Reading the interface between a nanobody and pyruvate formate lyase activating enzyme

The surface that this nanobody covers is made of a strand running into a loop near the target's amino terminus, together with a neighbouring stretch of helix. It offers hydrophobic side chains, a few polar ones and exposed backbone. The target is pyruvate formate lyase activating enzyme from Methanosarcinaceae, possibly a single domain of it, and the binder has 120 residues.

Target sequence: MDVNFGEVIPISTIDWHGKASVVLFLRGCPFRCPYCHNYEILTVPDMVDVKELEKKIENSLIFVSSVVFSGGEPLAQKNAIMHLASYAKKKKLFVGIHTNGYYPDVVEELMDLGLVDKFFIDVKAPLDDPEMYGKAIGYGKYSVVPDPVDVVEKVRRSLSIITEKGMEYELRTTAIRGFIGEPDDIAKIASSIAPYLSMSSATYVIQQGIPANAMDENMRDIVPFSRDEMLELAGRAHEFVDNVWIRTKEKGNEKVNFESN

Starting binder sequence: QVQLQESGGGLVQPGGSLRLSCAASGSISSFDVLGWYRQDPGKGRELVALIVKGQPIFYAGSVKGRFTISRDNAKNTVYLEMSSLKPEDTAVYYCNAARIDAKGEITQFWGQGTQVTVSS

Predicted starting complex, target first:
């Protein structure tokens, strides 16, 4: 079996809070998010034998308790993910998947087979606003990008499957000044995901966007939100969601405390 | 070829403190990963704490807030400060250092371990 492979991080302390992970980045994505740092990984293929990826997992076993599949969109390669997740489970590893949520049938199959322990799901814009979702994923500028009405339907279906079956998950939004992530955008996103988060103890993470290496050159001069501004965004999310975290270059992952005393 | 030697283990009462040291025979500034692991008899090694270049320091949940990993590049030494020690912290503690090349391949070095025993 050949896999469209990007790279490996043999030991990561940031991709799964509370665990040390080996991270495998797979190539290919149905989206063309303007802020994406990994534009080569989206479009340039690099096909390798799946056994090479097994060796990369094997080489990290003594250091890590988990594997994380990331990249472009790892669920775009269903057979590769099914194979590698099964391999990781045989090695007694926890399995985490970073996904944009566009493949609910793959999400469901992974869960039904017991091959995933946690999903990290990008919510790129409000789930009730297909037009804004299209902007976030590069719709219209790139002909390969799916219809945003279909995309939000698929993401909602992925979230419904995950929450109804009690899977551990985290929802994440990248905040970029003047794009997706202004205070009102965050409030709208939080409002649209609140029904899913109210059924679980899952977290909502607002990630500080660092667009200096973005695929869209027009975004590269955007100044990232400061940590104080990220805390203000968290306040807007908290209007709808109780368990809010921020991720910043300054302090990494932080749970935001909203108590007045 | 780098050699690692742990020291500072011993017997301590519950609630006590210890400082483990890991002396390297060469420079530790070139390593991408520095860490402490521990092992109970008959069990696999458990990750305790990691310094990974360019990433936040990692602590296992069982030791977070009680243990502190640090490094002194001038002395080529990695430390584990342990406080509020519990009987379940009893183990052999191992130091690890690793380099990661451009292809993601790991070259690692381990010490021989130092015994920590927490009992009254």
């Amino acid at each position: 079996m050949d896999v469209n492979f990007g790279e490996v991080i043999p030991i990561s302390t940031i991709d799964w809070h509370g665990k040390a992970s080996v991270v495998l980045f797979l190539r290919g994505c149905p989206f063309r998010c303007p802020y994406c740092h990994n534009y080569e990984i989206l479009t340039v293929p690099d096909m390798v034998d799946v056994k090479e990826l097994e060796k990369k997992i094997e080489n990290s076993l003594i250091f890590v308790s988990s594997v994380v599949f990331s990249g472009g969109e790892p669920l775009a390669q269903k057979n590769a993910i099914m194979h590698l997740a099964s391999y990781a489970k045989k090695k007694k590893l926890f399995v985490g998947i970073h996904t944009n949520g566009y493949y609910p049938d793959v999400v469901e199959e992974l869960m039904d087979l017991g091959l995933v322990d946690k999903f990290f799901i990008d919510v790129k814009a409000p789930l009730d606003d297909p037009e804004m979702y299209g902007k976030a994923i590069g719709y219209g500028k790139y002909s390969v990008v799916p219809d945003p009405v279909d995309v939000v339907e698929k993401v909602r279906r992925s979230l419904s499957i995950i929450t109804e079956k009690g899977m551990e998950y985290e929802l994440r939004t990248t905040a970029i000044r003047g794009f997706i992530g202004e205070p009102d955008d965050i409030a709208k996103i939080a409002s649209s995901i609140a029904p899913y988060l109210s059924m679980s103890s899952a977290t909502y993470v607002i990630q500080q966007g660092i667009p200096a290496n973005a695929m869209d050159e027009n975004m590269r001069d955007i100044v990232p939100f400061s940590r104080d501004e990220m805390l203000e965004l968290a306040g807007r999310a908290h209007e709808f969601v109780d368990n809010v975290w921020i991720r910043t270059k300054e302090k990494g992952n932080e749970k935001v405390n909203f108590e007045s005393n | 070829q780098v050699q690692l030697q742990e020291s500072g283990g011993g017997l301590v009462q519950p609630g006590g403190s210890l400082r483990l040291s890991c002396a390297a025979s060469g420079s530790i500034s070139s390593f991408d990963v520095l860490g402490w692991y521990r092992q109970d008899p008959g069990k696999g090694r458990e990750l305790v704490a990691l310094i990974v270049k360019g990433q936040p320091i990692f602590y296992a949940g069982s030791v977070k807030g009680r243990f502190t990993i640090s490094r002194d590049n001038a002395k080529n030494t990695v430390y584990l400060e342990m406080s509020s020690l519990k009987p379940e912290d009893t183990a052999v503690y191992y130091c690890n250092a690793a380099r990661i090349d451009a292809k993601g391949e790991i070259t690692q070095f381990w010490g021989q371990g130092t015994q920590v025993t927490v009992s009254s």

Structures and outcomes here all come from computation, and none is measured in an experiment. Residues are numbered sequentially along each chain, without an antibody numbering scheme.

At the start, the binder's Val33, in CDR1, rests on target Ile11. In CDR2, Gln55 and Pro56 hydrogen bond to target Thr13, and Phe58 lies along the target loop beside them. In CDR3, Ile100 and Ile106 meet target Pro10, while Ile106 and Gln108 meet target Phe63. The framework residues Tyr37 and Trp110 reach target Phe63 and Ile62, respectively. Each step alters the running best, initially this design, and is compared with it. Changes always name binder residues.

The first step is Pro56Tyr, in CDR2, and computed binding goes down. Like proline, tyrosine makes a backbone hydrogen bond to target Thr13 and touches Ile14. It also reaches target Gly252 and hydrogen bonds to the backbone of Thr248. These added contacts do not explain the loss, but proline's ring restricts the backbone and may help hold the loop in shape. The change is dropped.

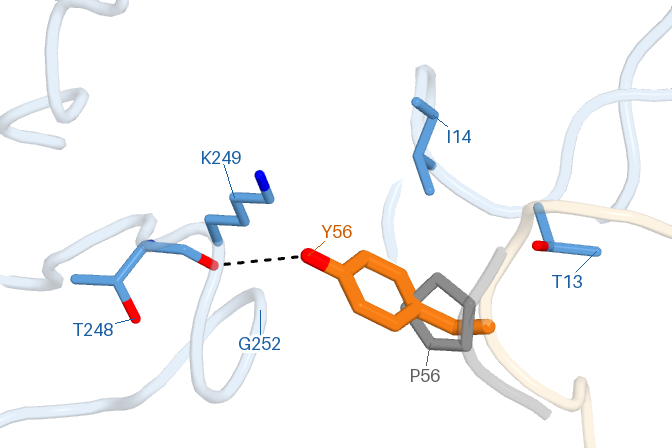
Pro56Tyr near target Thr13, Ile14, Thr248 and Gly252, with the old side chain gray, the new one orange and target residues blue. Throughout, dashed lines are the polar contacts of just the one model drawn; the description keeps to bonds found in a majority of the models.

Next, Phe58Gly in CDR2 together with Ile100Leu in CDR3 is predicted to diminish binding. Phenylalanine covers target Thr13, Gly18 and Lys19, whereas glycine only grazes Thr13. Leucine, branched differently from isoleucine, fails to keep a stable hold on target Pro10. Binder Tyr37 and Leu47 gain contacts, apparently too little to compensate. Either change could be responsible, and neither is kept.

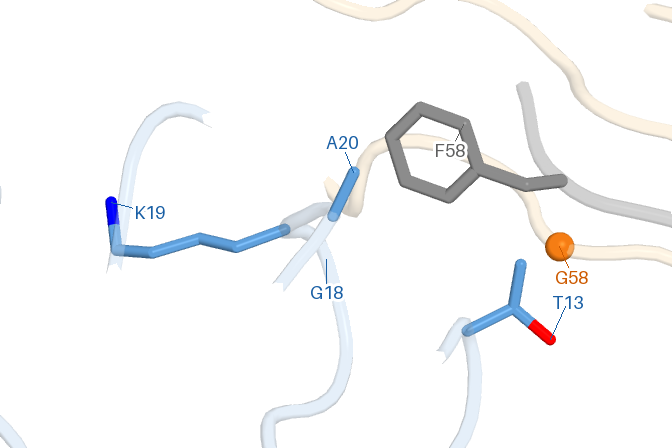
Phe58Gly beside target Thr13, Gly18, Lys19 and Ala20.

With Gly104Ala, in CDR3, the design comes out ahead in the prediction. Glycine only brushes target Val8 and Pro10, while alanine settles against Pro10. Its methyl group probably covers a little more of that nonpolar ring, and it may also make the loop less flexible. Ala104 joins the running best.

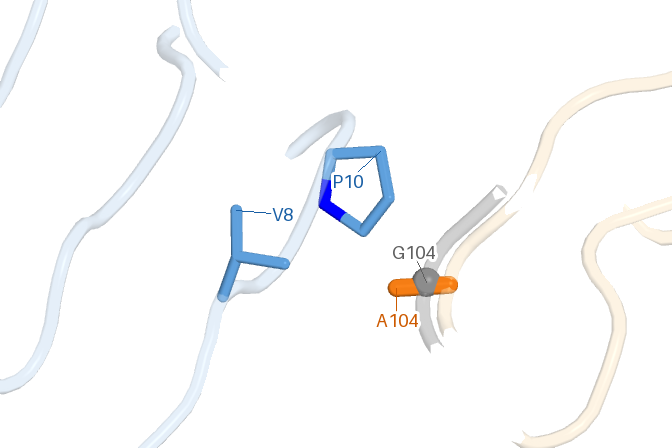
Gly104Ala with target Val8 and Pro10.

Combining Val33His with Phe58His is expected to reduce affinity sharply. His33 still meets target Ile11, and His58 keeps Thr13 and Lys19 but loses Gly18. Binder Gln55 gives up a hydrogen bond that it makes to the backbone of target Ile11 in the running best, and touches Ile14 instead. Both changes put a polar ring where a hydrophobic side chain sits, a plausible cost that cannot be divided between them. Both are discarded.

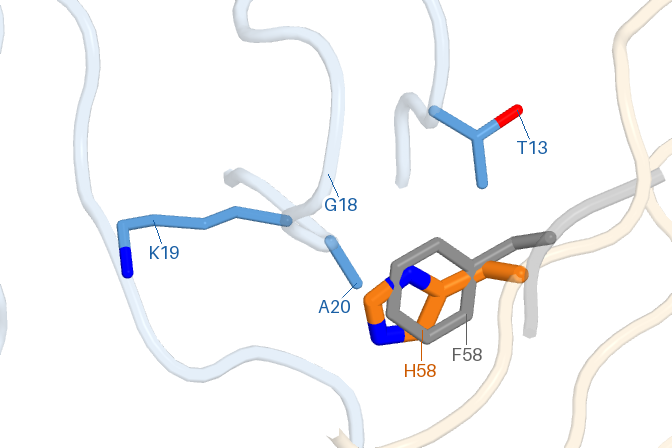
Phe58His next to target Thr13, Gly18, Lys19 and Ala20.

The Pro56Leu variant is predicted to bind more weakly. The backbone hydrogen bond to target Thr13 survives, but the side chain leaves Ile14 for target Lys251. An aromatic and an aliphatic replacement have now both fallen short, which suggests that proline's shape matters more here than hydrophobic bulk. Proline stays.

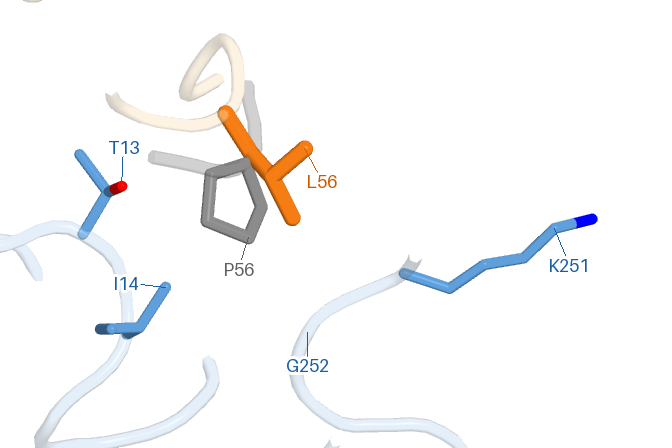
Pro56Leu among target Thr13, Ile14, Lys251 and Gly252.

Computed binding also goes down with Phe58Trp. Tryptophan retains target Thr13 and Lys19 but, despite its size, loses Gly18. A glycine lets a partner approach the backbone closely, and the broad double ring may be the wrong shape to do so. The running best is unchanged.

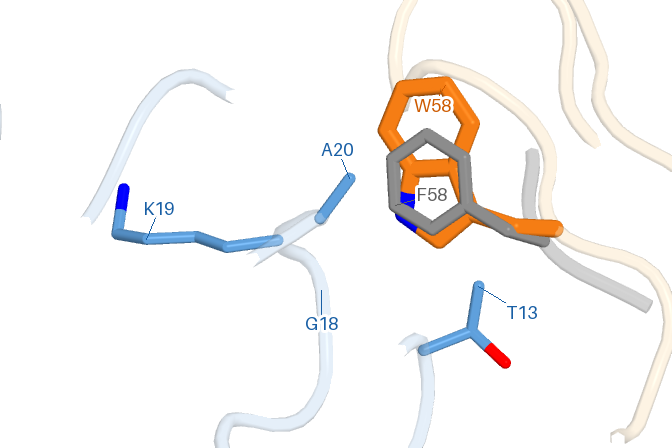
Phe58Trp against target Thr13, Gly18, Lys19 and Ala20.

Ile100Arg comes out far behind in the prediction. Both side chains touch target Pro10, so the contact alone does not account for the drop. A likely reason is that arginine brings a charge to a nonpolar spot and finds no partner for it. Isoleucine is retained.

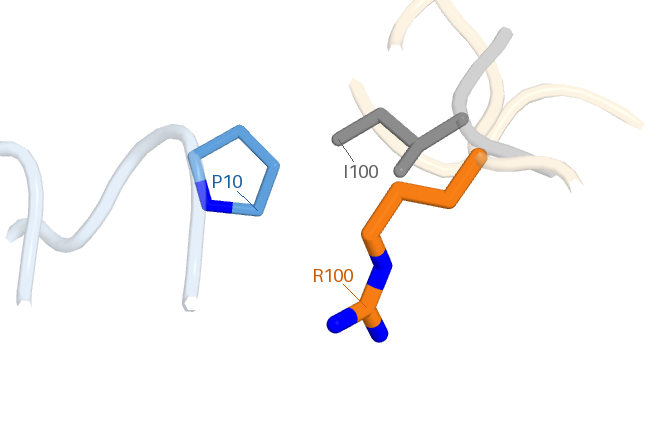
Ile100Arg beside target Pro10.

Val33Gln is predicted to diminish binding greatly. Valine sits firmly on target Ile11, whereas glutamine only skims Ile11 and Phe63. Two backbone-mediated hydrogen bonds also vanish, from binder Gln55 to target Ile11 and from binder Pro56 to target Thr13. A longer, polar side chain here seems to disturb the neighbouring CDR2 as well as its own site, and the change is set aside.

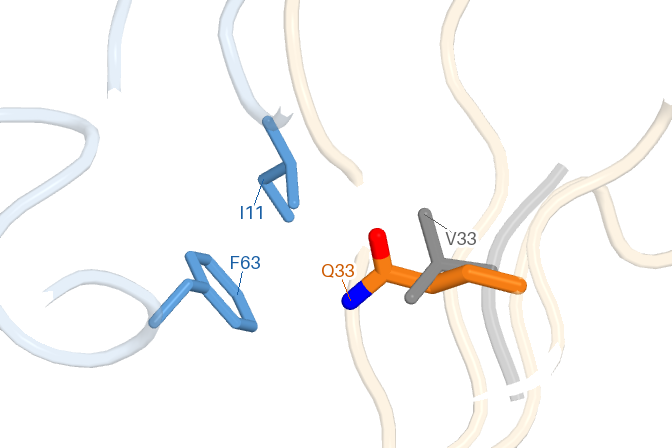
Val33Gln with target Ile11 and Phe63.

Asn96Pro, at the base of CDR3, is expected to enhance affinity. Asparagine makes only glancing contact with target Phe63, while proline lies against it, and a proline ring is generally a good partner for an aromatic one. Binder Leu50 now reaches Phe63 too, and Ile106 gains target Ile11 and Ser60, so the benefit may include a closer fit around the site. Pro96 is carried forward.

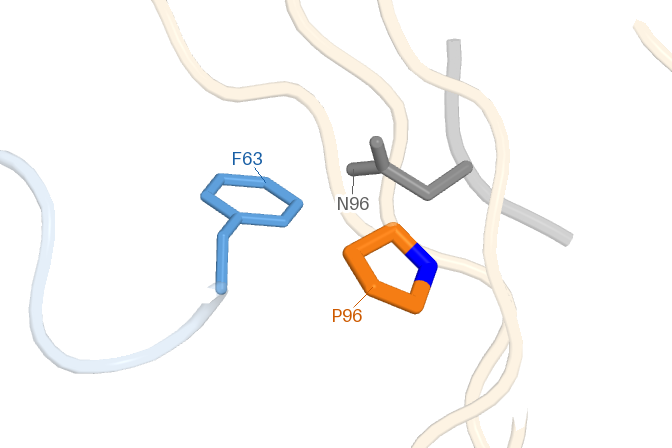
Asn96Pro next to target Phe63.

When Leu50Val in CDR2 is paired with Ile100Lys, computed binding goes down. The shorter valine has only faint contact with target Thr13, Ala20 and Phe63, where leucine rests on Phe63. Lysine keeps target Pro10 but, like arginine, brings a charge to it. Amid other shifts, binder Gln55 loses its hydrogen bond to target Ile11, Phe58 leaves Thr13 and Ile106 leaves Ser60. The step cannot separate the two changes, and both are dropped.

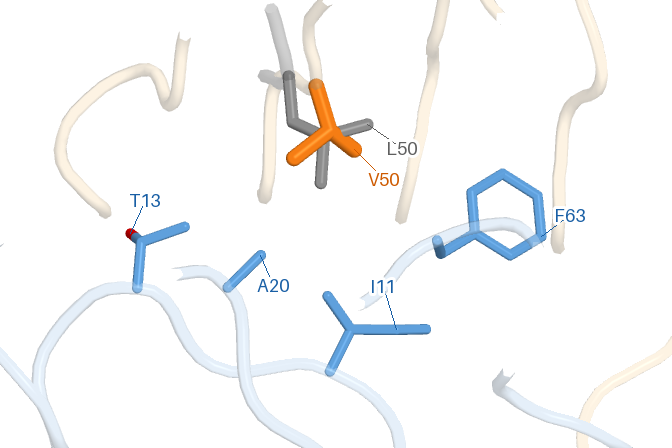
Leu50Val near target Ile11, Thr13, Ala20 and Phe63.

A design with Ala98Val and Ile106Thr, both in CDR3, is predicted to bind more weakly. Valine touches target Phe63 as alanine does. Threonine, smaller and more polar than isoleucine, holds target Pro10 but lets go of Ile11 and Ser60. Binder Val33 and Leu50 lose Phe63, although Trp110 gains it. Reduced coverage at position 106 or crowding at 98 could be the cause, and neither change is adopted.

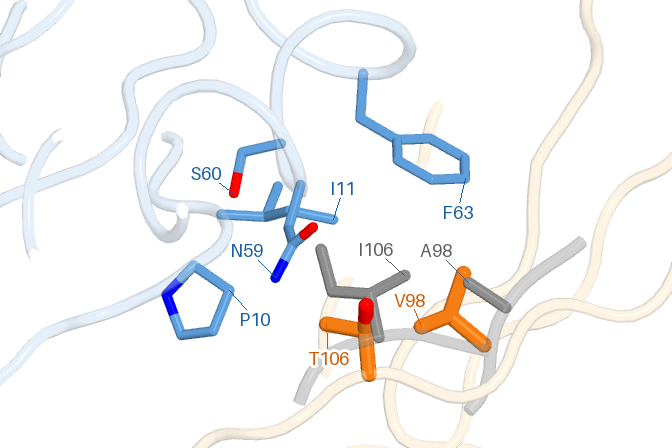
Ala98Val and Ile106Thr with target Pro10, Ile11, Asn59, Ser60 and Phe63.

Val33Arg is expected to reduce affinity by a wide margin. Arginine touches target Ile11 and even hydrogen bonds to its backbone, but it loses valine's contact with Phe63. Binder Leu50 also comes off Phe63, and Gln55 loses its own bond to Ile11. Taken with glutamine and histidine, this suggests that the space between target Ile11 and Phe63 suits a small nonpolar side chain. Valine remains.

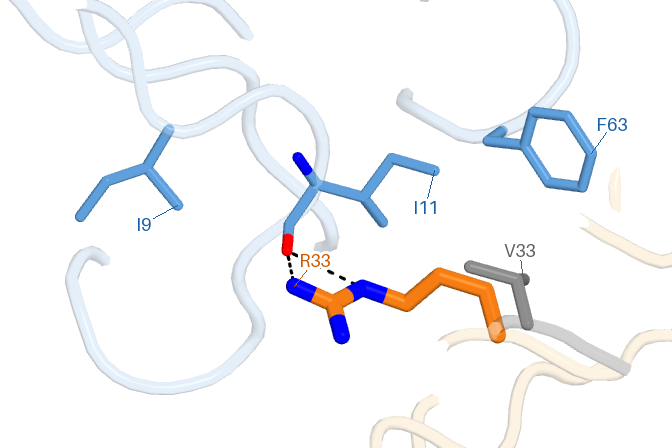
Val33Arg among target Ile9, Ile11 and Phe63.

With Leu50Arg, computed binding falls steeply. Leucine lies against target Phe63, but the arginine variant yields no reliable model of the complex, so its contacts cannot be read. A long, charged side chain may simply be hard to accommodate beside this hydrophobic patch. The running best keeps leucine.

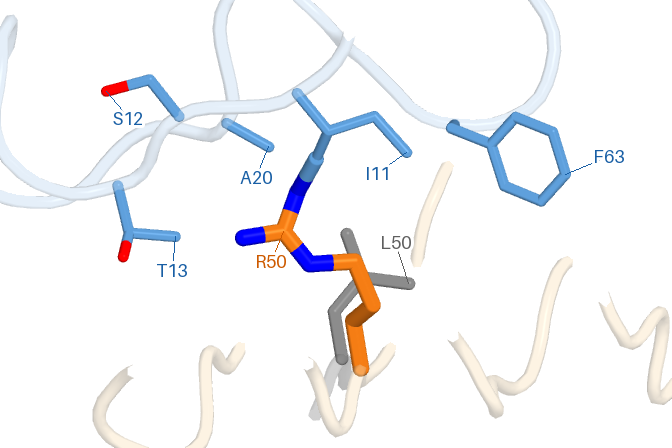
Leu50Arg in an uncertain model, with target Ile11, Thr13, Ala20 and Phe63.

Phe58Tyr leaves predicted binding about the same. In the running best, phenylalanine spans target Thr13, Gly18, Lys19 and Ala20, and tyrosine keeps all but Thr13. Binder Gln55 again trades its Ile11 hydrogen bond for contact with Ile14, so losing that bond is not always costly. The similar ring appears to be tolerated, with no evident benefit from its hydroxyl, and phenylalanine stays.

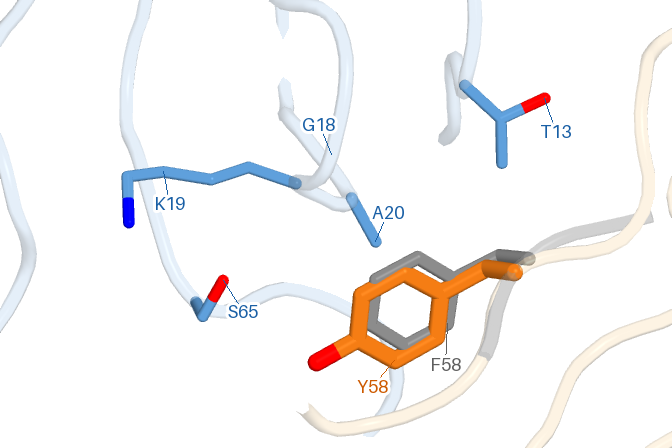
Phe58Tyr alongside target Thr13, Gly18, Lys19, Ala20 and Ser65.

Together, Phe58Leu and Ile106Met are predicted to boost binding. Leucine covers the same target residues as phenylalanine, so an aromatic ring seems unnecessary. The longer, flexible methionine keeps target Pro10, Ile11 and Ser60 and adds Asn59 and Phe63, bridging loop and helix. Binder Tyr37 gains a hydrogen bond to the Phe63 backbone and Val52 gains Ile11 and Thr13, while Tyr37 leaves Ile62 and Leu50 leaves Phe63. Methionine's reach is an attractive explanation, but neither change is tested alone. Both enter the running best.

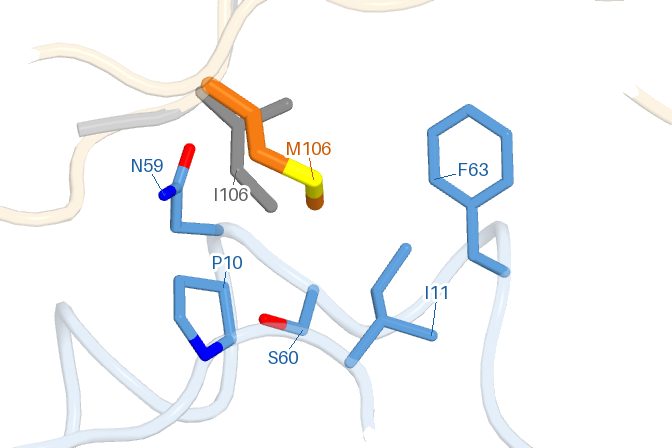
Ile106Met with target Pro10, Ile11, Asn59, Ser60 and Phe63.

The Leu58Asn variant is predicted to bind much more weakly. Asparagine is close to leucine in size but polar, and it keeps target Thr13 and Lys19 while losing Gly18 and Ala20. Binder Tyr37 loses its hold on target Phe63, and Gln108 forms a hydrogen bond to the Asn59 backbone. Every variant at position 58 that loses Gly18 has fared worse, which points to a need for well-fitted nonpolar coverage of this loop. Leucine is kept.

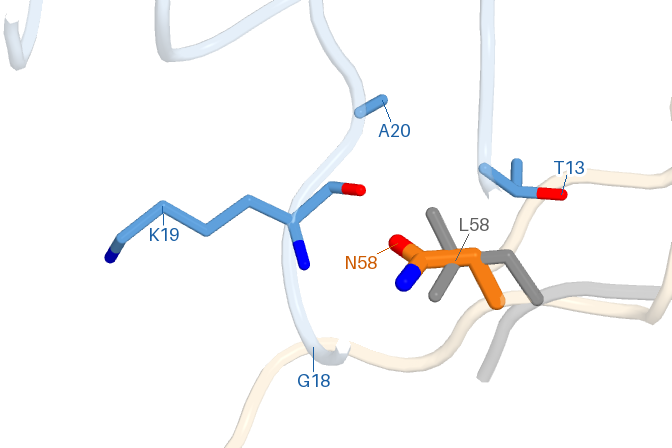
Leu58Asn beside target Thr13, Gly18, Lys19 and Ala20.

Pro56Ile comes out a long way behind in the prediction. Isoleucine touches target Thr13 but loses both the backbone hydrogen bond to it and the contact with Ile14. Binder Gln55 loses its bond to target Ile11, and Tyr37 comes off Phe63 as Leu47 and Leu50 move onto it. The binder seems to sit differently, consistent with proline helping to shape CDR2. The change is not kept.

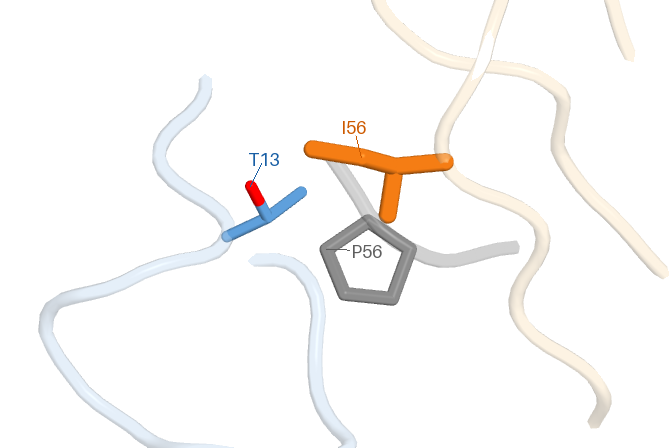
Pro56Ile at target Thr13, with the old binder superimposed on the new pose.

The best design overall therefore carries Phe58Leu, Asn96Pro, Gly104Ala and Ile106Met. It is predicted to bind far more tightly than the starting design, and its interface is modelled with confidence.

Final binder sequence: QVQLQESGGGLVQPGGSLRLSCAASGSISSFDVLGWYRQDPGKGRELVALIVKGQPILYAGSVKGRFTISRDNAKNTVYLEMSSLKPEDTAVYYCPAARIDAKAEMTQFWGQGTQVTVSS

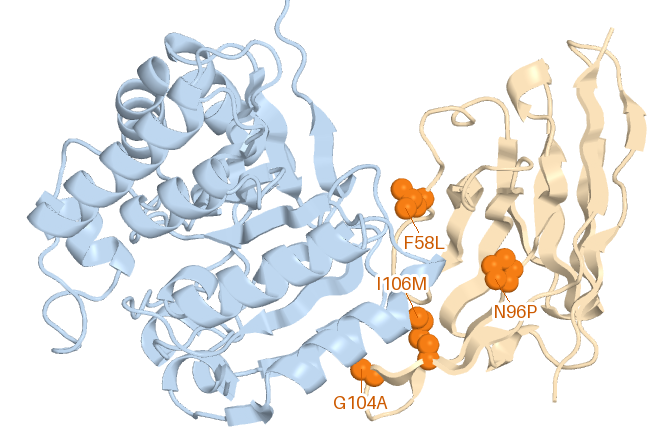
The whole final complex, with the target pale blue, the binder pale orange and the side chains that differ from the start as orange spheres.

For this target, the predictions favor close nonpolar packing supported by backbone hydrogen bonds. Target Phe63 is the hub, surrounded by binder Val33, Tyr37, Pro96, Ala98, Met106, Gln108 and Trp110. Position 33 does best small and hydrophobic, and position 96 prefers proline to asparagine. Target Pro10 is well served by isoleucine at 100 and alanine at 104, with a long hydrophobic side chain at 106 reaching across to the helix.

Along the target loop from Ile11 to Ala20, the favored binder has Gln55 and Pro56 supplying hydrogen bonds, and a medium-sized, largely nonpolar side chain at 58, such as leucine or phenylalanine. The predictions argue against replacing Pro56, against polar or charged residues at 33, against arginine at 50 or 100, and against asparagine or tryptophan at 58. They also warn against judging a change by a new hydrogen bond alone, since several designs gain one and still come out behind.